Fitting a minibinder to the helices of MazG

The site on this target mixes two kinds of chemistry. Its helices offer a strip of leucine, isoleucine and alanine, bordered by both positive and negative side chains. A binder has to cover the nonpolar strip without stranding the nearby charges away from water or a partner.

The target is the putative catalytic core domain-containing protein of the NTP pyrophosphohydrolase MazG from Enhygromyxa salina. The structures and outcomes here are computed predictions, not measurements, and real binding may differ.

Target sequence: MKEAMNMEEQHKLTELELNSIAYHDGLDRGKLEGKLEGKLEGLAEILFTILELRELPIDAATEARIRACNNPDLLKRWAARATQASETASIFD

Starting binder, 85 residues: SEEEEMEKLIKSLRKAVEKLERLAAEDDDDEDDEEELSIIVEILIIIVEQKIEEVEKKKLKPEYVVQLKRILRRLRRIKRIIAGR

Predicted structure:
Amino acid sequence: MKEAMNMEEQHKLTELELNSIAYHDGLDRGKLEGKLEGKLEGLAEILFTILELRELPIDAATEARIRACNNPDLLKRWAARATQASETASIFD
Amino acid sequence: SEEEEMEKLIKSLRKAVEKLERLAAEDDDDEDDEEELSIIVEILIIIVEQKIEEVEKKKLKPEYVVQLKRILRRLRRIKRIIAGR
């Protein structure tokens, strides 16, 4: 007759398995976040260069907003608008 | 002065091109990254071409045209690298 584990032992094993999954998930997320951060930094610097090329002013609030952005698609959109904008603020519309 | 502003701009462009070269050289074949980089490079090519025409029209130092054309060659090389992936 098989010896069955009690409910307390089963709960403990489940917690250990979930903790291991959470740990590995955290490592994978950290790697992905590092790649994203590098891409965002590069896109932000390129956007600043486009604004400089077009002689559009970059005040501290604008710089902070661009550097705080976590969406590469938004940074691309802002860069595209910066190629044709007459005012810096209109890139965010 | 216009010459000081142009020198700052060329310095900023070199930094931006350096970052694009690093991004294009990464061994990460993510299709979304490739499309994003291609759009950025094409926008920069257009703007640098416009800036070259401006320098010639304003008769600024000819060495700025030389420097901008070198940047343009690097951007076109990046575009080819991205397209070949």

At the outset, the binder's first helix lies along the target from Gly42 to Leu53, its second helix reaches Leu53, Lys76, Ala80 and Thr83, and the acidic loop between them meets the target's Lys35 and Lys39. Every change is made in the binder, and each trial is compared with the best design so far, called the reference.

What does L13N+D33Y do to the starting design? The modelled interaction gets weaker, and the binder can no longer be placed reliably. Leu13, in the first helix, rested against the target's Thr49 and Leu53, while Asp33, in the loop, formed a salt bridge with its Lys39. The pair removes both a hydrocarbon side chain and a negative charge, and either loss could be responsible.

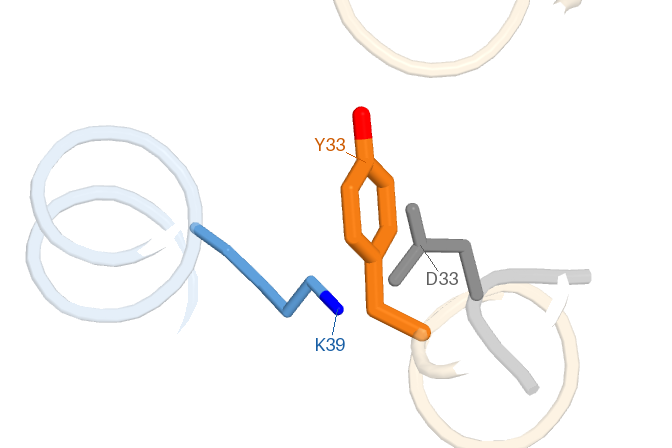
D33Y near target Lys39, laid onto the earlier pose, with the old side chain gray, the new one orange and target residues blue. In every panel, a dashed line is a polar contact in that particular model; the text follows the consensus of the predictions, so the two can differ.

How does K19H, in the first helix, fare? The modelled interaction becomes much stronger. Lys19 lay against the target's Gly42 and Glu45, and histidine keeps both while adding Ile46. The binder's Leu23 also gains the target's Leu43, and Glu26 replaces Asp33 as the partner of target Lys39. A more compact side chain may let the helices nest more closely. This design becomes the reference.

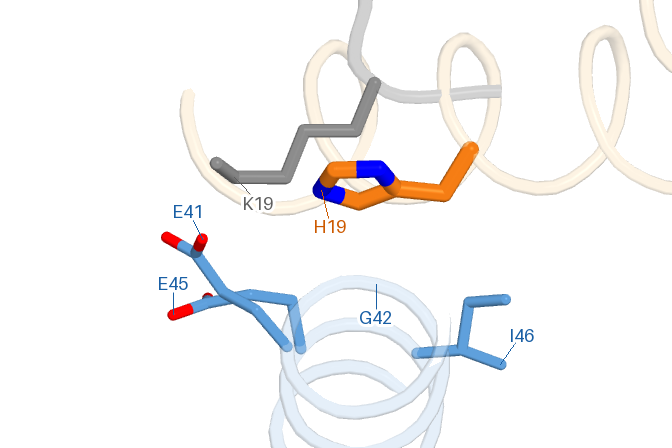
K19H with target Glu41, Gly42, Glu45 and Ile46.

What about I47T, in the second helix? It weakens the modelled interaction. Threonine still meets the target's Leu53, as isoleucine did, but offers it less hydrocarbon and brings a hydroxyl. Elsewhere, the binder's Glu26 loses its salt bridge and its Glu36 comes close to the target's Asp73, a like charge. Both the poorer nonpolar match and these shifts could contribute.

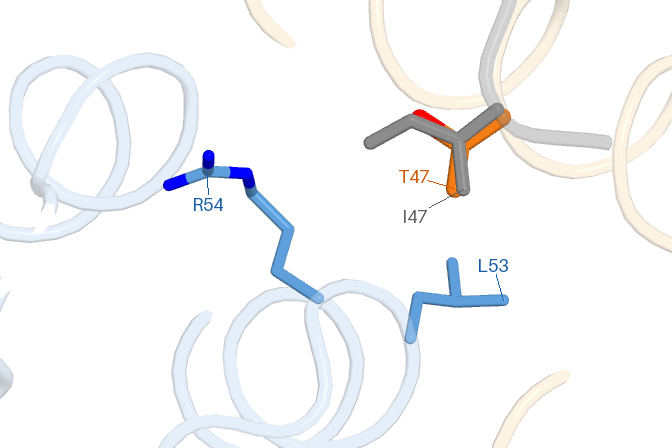
I47T with target Leu53 and Arg54.

Where does L13F lead? To a weaker modelled interaction. Leu13 touched the target's Thr49 and Leu53, whereas phenylalanine touches only Leu53. The binder's Ser12 also loses Thr49, and its Ala16 loses target Ile46, suggesting that the ring unsettles this stretch of the first helix.

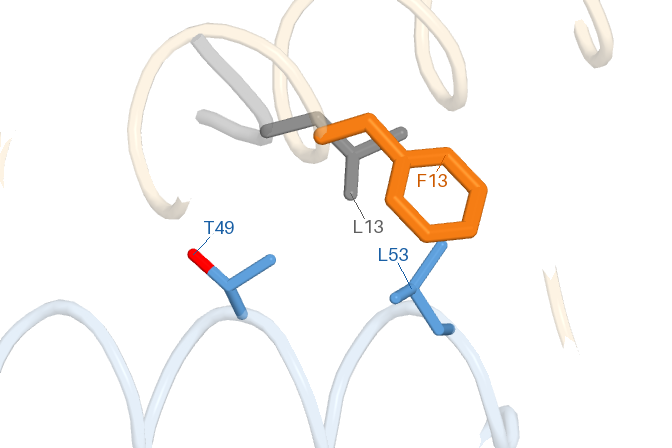
L13F with target Thr49 and Leu53.

Next door, what is the effect of S12G? The modelled interaction weakens. Ser12 sat against the target's Thr49 and hydrogen bonded to its Glu52. Glycine retains only a backbone hydrogen bond to Thr49. Losing the side chain is a likely cause, and glycine also tends to destabilize helices.

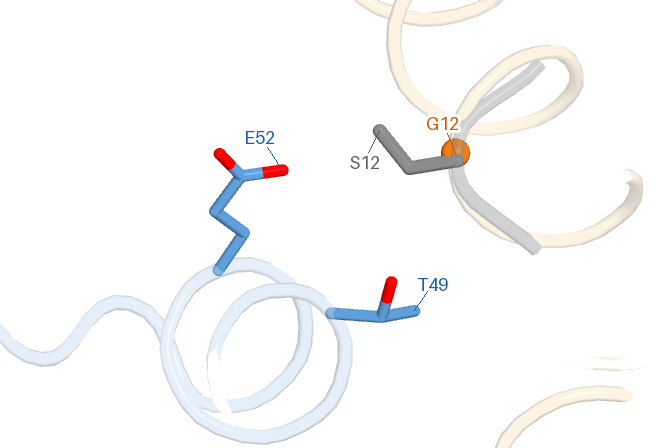
S12G with target Thr49 and Glu52.

What happens when E26K reverses a charge in the loop? The modelled interaction gets weaker. Glu26 formed a salt bridge with the target's Lys39, and the new lysine finds no lasting partner. The binder's Asp30 picks up Lys39 instead, but apparently does not make up the difference.

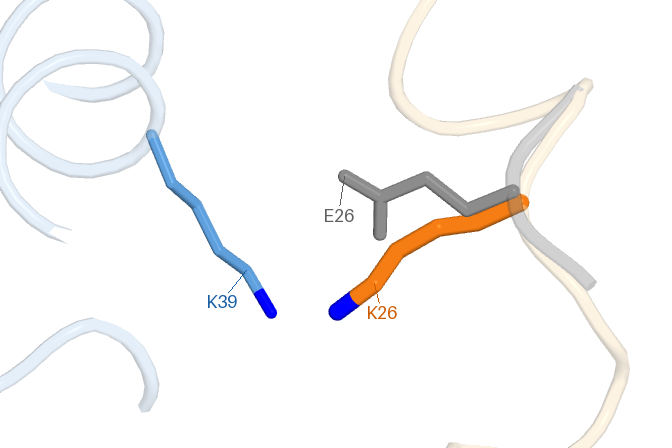
E26K with target Lys39.

How does the first helix take A16N? The modelled interaction comes out weaker. Like alanine, asparagine touches the target's Ile46 and Thr49, and it adds a hydrogen bond to Thr49. However, the binder's Ser12, one turn away, loses its hold on both Thr49 and Glu52. The new bond seems to come at the expense of existing ones.

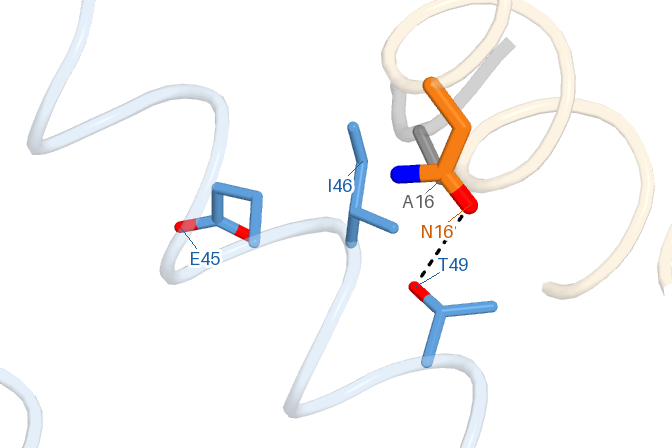
A16N with target Glu45, Ile46 and Thr49.

What comes of E31A+E36D? The modelled interaction grows stronger. Position 31, in the loop, has no persistent target contact before or after. In the second helix, Glu36 lay against the target's Lys76, and the shorter aspartate touches Ala80 as well. The binder's Asp28 also gains a salt bridge to target Lys39. A short acid plausibly suits the basic surroundings of position 36, but the two changes are not tested apart. Both join K19H in the reference.

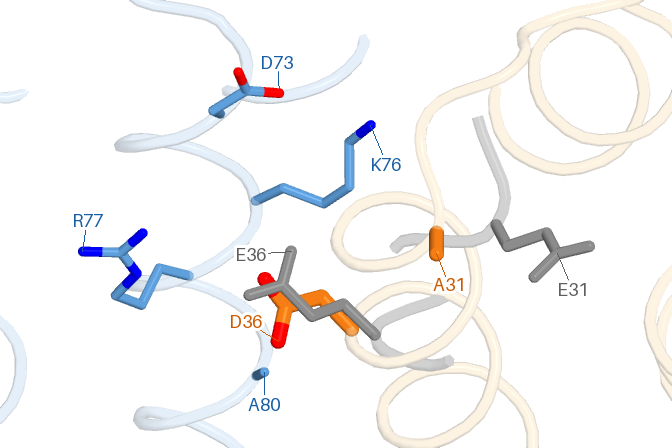
E36D and E31A, with target Asp73, Lys76, Arg77 and Ala80.

And E26Q, which swaps an acid for its amide? The modelled interaction is weaker. Glutamine only grazes the target's Lys35, and the salt bridges from the binder's Glu26 and Asp28 to target Lys39 both disappear. Since glutamine is about the size of glutamate, this and E26K together point to the negative charge as what matters.

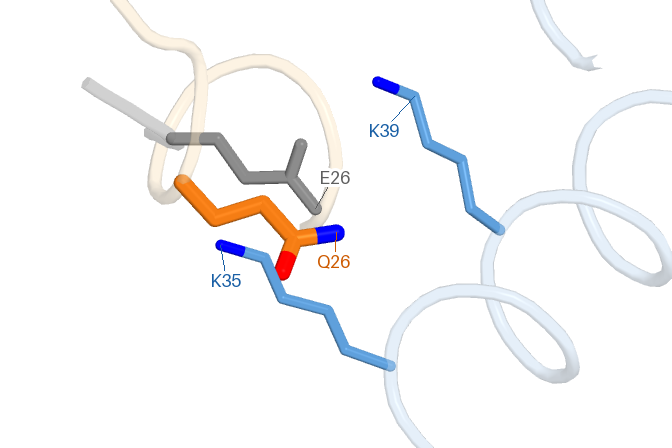
E26Q with target Lys35 and Lys39.

What does K8E do near the start of the first helix? It makes the modelled interaction weaker. Lys8 only brushed the target's Glu52, and glutamate makes no regular contact. So small a difference explains little, though charges act at a distance and the new acid may repel Glu52.

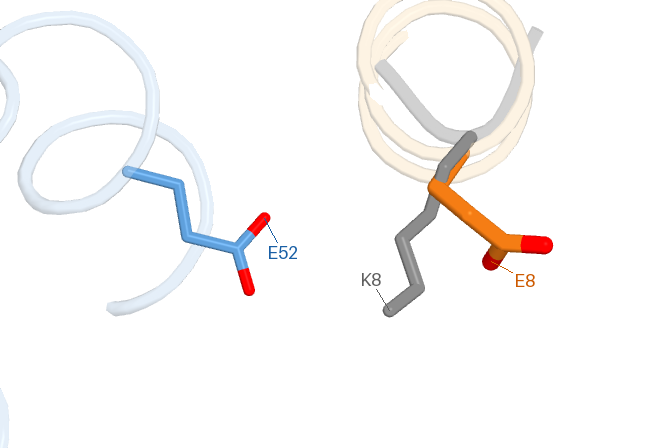
K8E with target Glu52.

How does the second helix respond to I40L+I47F? With a weaker modelled interaction. Ile40 sat firmly against the target's Ala79 and Ala80, whereas leucine skims Leu43, Ile46, Ile50 and Ala79. Phe47 keeps target Leu53 and adds Arg54 and Thr83. Meanwhile, the binder's Leu13, His19 and Leu23 lose the target's Leu53, Ile46 and Leu43, respectively. The pair appears to shift the first helix off its nonpolar partners, though neither change can be singled out.

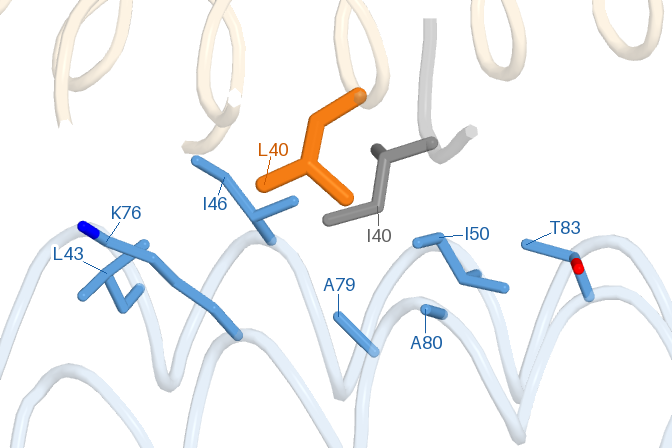
I40L with target Leu43, Ile46, Ile50, Lys76, Ala79, Ala80 and Thr83.

What is the result of L13M? The modelled interaction weakens. Leucine and methionine both touch the target's Leu53, so the contacts give no explanation. Considering L13F too, leucine's compact, branched shape may simply fit best among those tried.

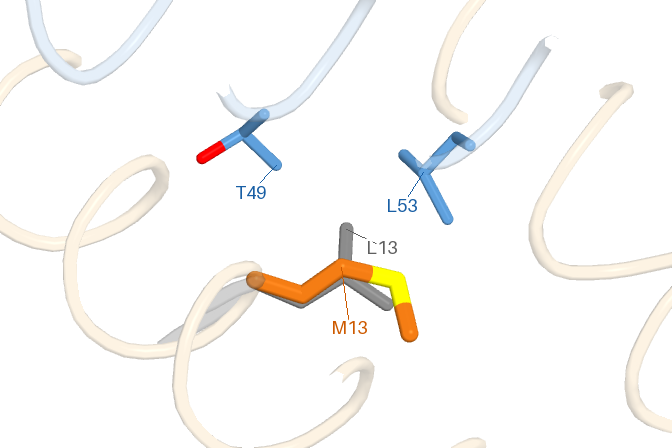
L13M with target Thr49 and Leu53.

What follows from S12Q+L20W, both in the first helix? The modelled interaction gets much weaker. Gln12 trades serine's hydrogen bond to the target's Glu52 for one to Thr49, and Trp20 touches target Ile46 just as leucine did. Around them, the binder's His19 loses Ile46, Leu23 loses target Leu43, and Glu26 loses its salt bridge, although other salt bridges form. Added bulk at either position could be displacing the helix.

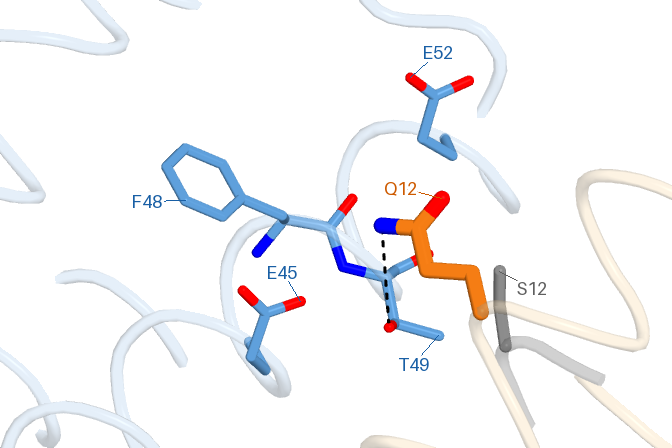
S12Q with target Glu45, Phe48, Thr49 and Glu52.

How does I40Y turn out? The modelled interaction is far weaker, and the prediction settles on no dependable arrangement. Ile40 lay against the target's Ala79 and Ala80. Their tiny side chains bring the target's backbone close, probably leaving too little room for tyrosine's ring and hydroxyl.

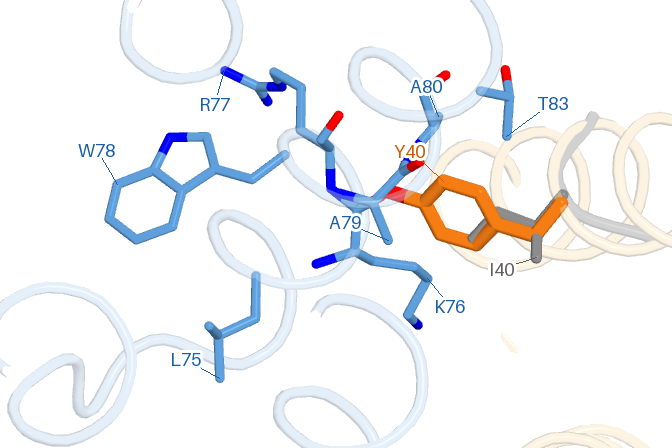
I40Y laid onto the earlier pose, with target Leu75 through Ala80 and Thr83.

What does L20F do on its own? It greatly weakens the modelled interaction. Phenylalanine keeps leucine's contact with the target's Ile46, but the binder's Glu26 loses target Lys39 to Asp33, and its Asp36 leaves target Ala80. Together with the tryptophan trial, this suggests that a large ring here disturbs the wider fit.

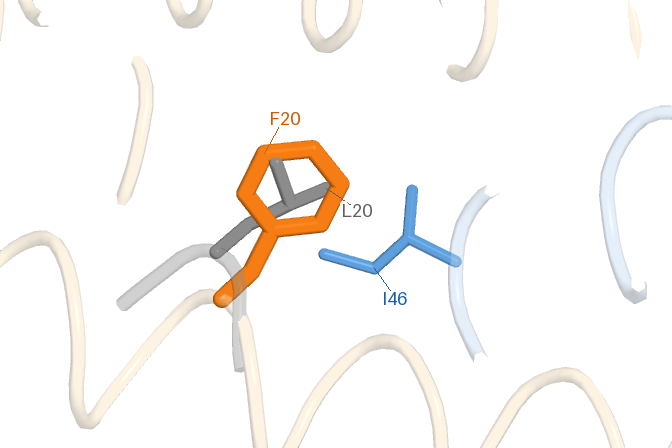
L20F with target Ile46.

What about the polar pair L20N+L23D? The modelled interaction again becomes much weaker, with no trustworthy placement of the binder. Leu20 covered the target's Ile46, and Leu23 lay against its Lys39 and Leu43. Burying an amide and an acid on that surface would cost them their water, a likely reason, although their separate effects are unknown.

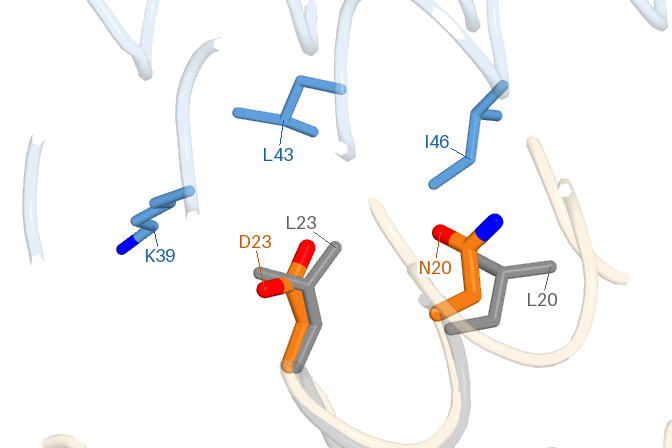
L23D and L20N laid onto the earlier pose, with target Lys39, Leu43 and Ile46.

What does I43F bring to the second helix? A much stronger modelled interaction. In the reference, Ile43 touches only the target's Thr83, whereas phenylalanine spans Ile50, Leu53, Arg54 and Thr83. The ring seems to fill space between the target's helices that isoleucine left open. The binder's Leu37 and Ile39 also gain target Lys76 and Thr83, respectively, while its Ser12, Leu13 and Ala16 each give up a contact. I43F is carried into the reference.

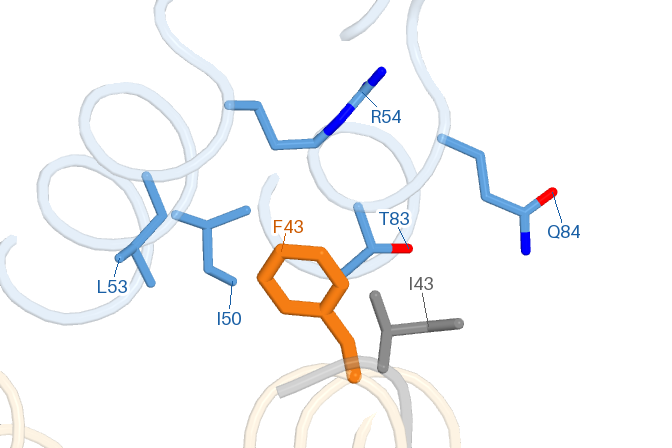
I43F with target Ile50, Leu53, Arg54, Thr83 and Gln84.

What is the effect of K15P+D30N? The modelled interaction stays about the same. Lys15, in the first helix, had only a glancing contact with the target's Glu45, and proline has none. In the loop, Asp30 sat near the target's like-charged Asp73, which asparagine touches lightly. Relief of repulsion might offset proline's strain on the helix, or both effects might be small. The reference stays.

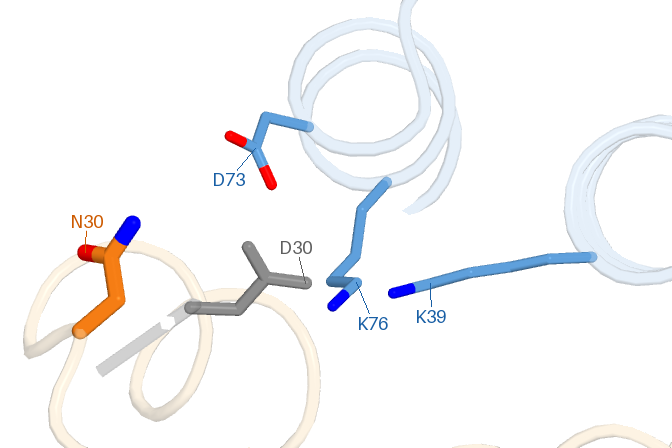
D30N with target Lys39, Asp73 and Lys76.

And how does H19T compare? The modelled interaction is essentially unchanged. His19 touched the target's Gly42, Glu45 and Ile46 and hydrogen bonded to Glu45. Threonine keeps only Gly42 and Ile46, while the binder's Ala16 regains Ile46. Histidine and threonine both reach Ile46, as the original lysine did not, so that fit may matter more than the hydrogen bond. The reference keeps histidine.

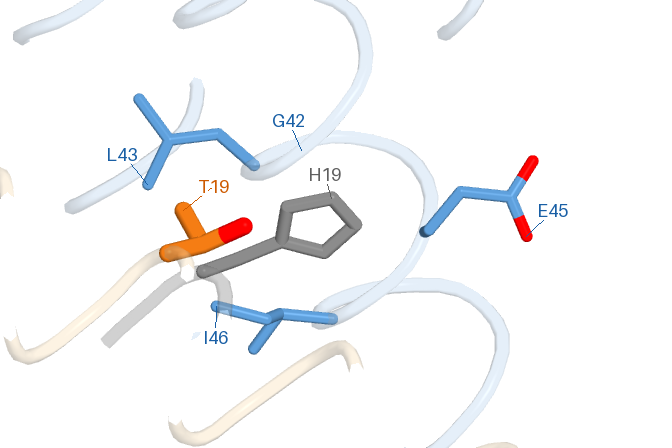
H19T with target Gly42, Leu43, Glu45 and Ile46.

The best design overall carries K19H+E31A+E36D+I43F. Its modelled interaction is much stronger than that of the starting design, and its interface is predicted with confidence.

Final binder: SEEEEMEKLIKSLRKAVEHLERLAAEDDDDADDEEDLSIIVEFLIIIVEQKIEEVEKKKLKPEYVVQLKRILRRLRRIKRIIAGR

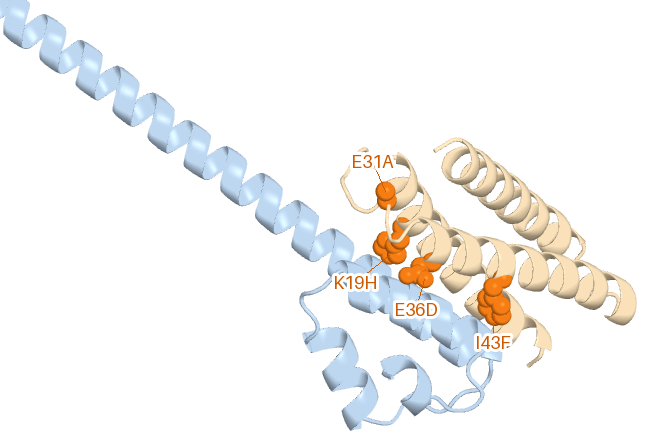
The final complex, with the target pale blue, the binder pale orange and side chains that differ from the start as orange spheres.

The predictions favor a binder that covers this target's nonpolar strip with carefully sized side chains. On the second helix, that means an aromatic ring at position 43, set among the target's Ile50, Leu53, Arg54 and Thr83, with isoleucines at 40 and 47. On the first, it means histidine or threonine at 19, over target Gly42 and Ile46, and leucines at 20 and 23, against target Ile46 and Leu43. Lys8, Ser12, Leu13 and Ala16 are also preferred to the alternatives tried, although those comparisons predate Phe43, which loosens contacts in that stretch.

At the edges, the predictions favor binder acids facing target bases. Glu26 pairs with Lys39, and in the final model Asp33 pairs with Lys76 and Asp36 with Arg77, though the target's Asp73 remains a nearby like charge. They disfavor removing the negative charge at binder position 26, placing large rings at 13, 20 or 40, and swapping the hydrocarbon side chains along the strip for polar ones.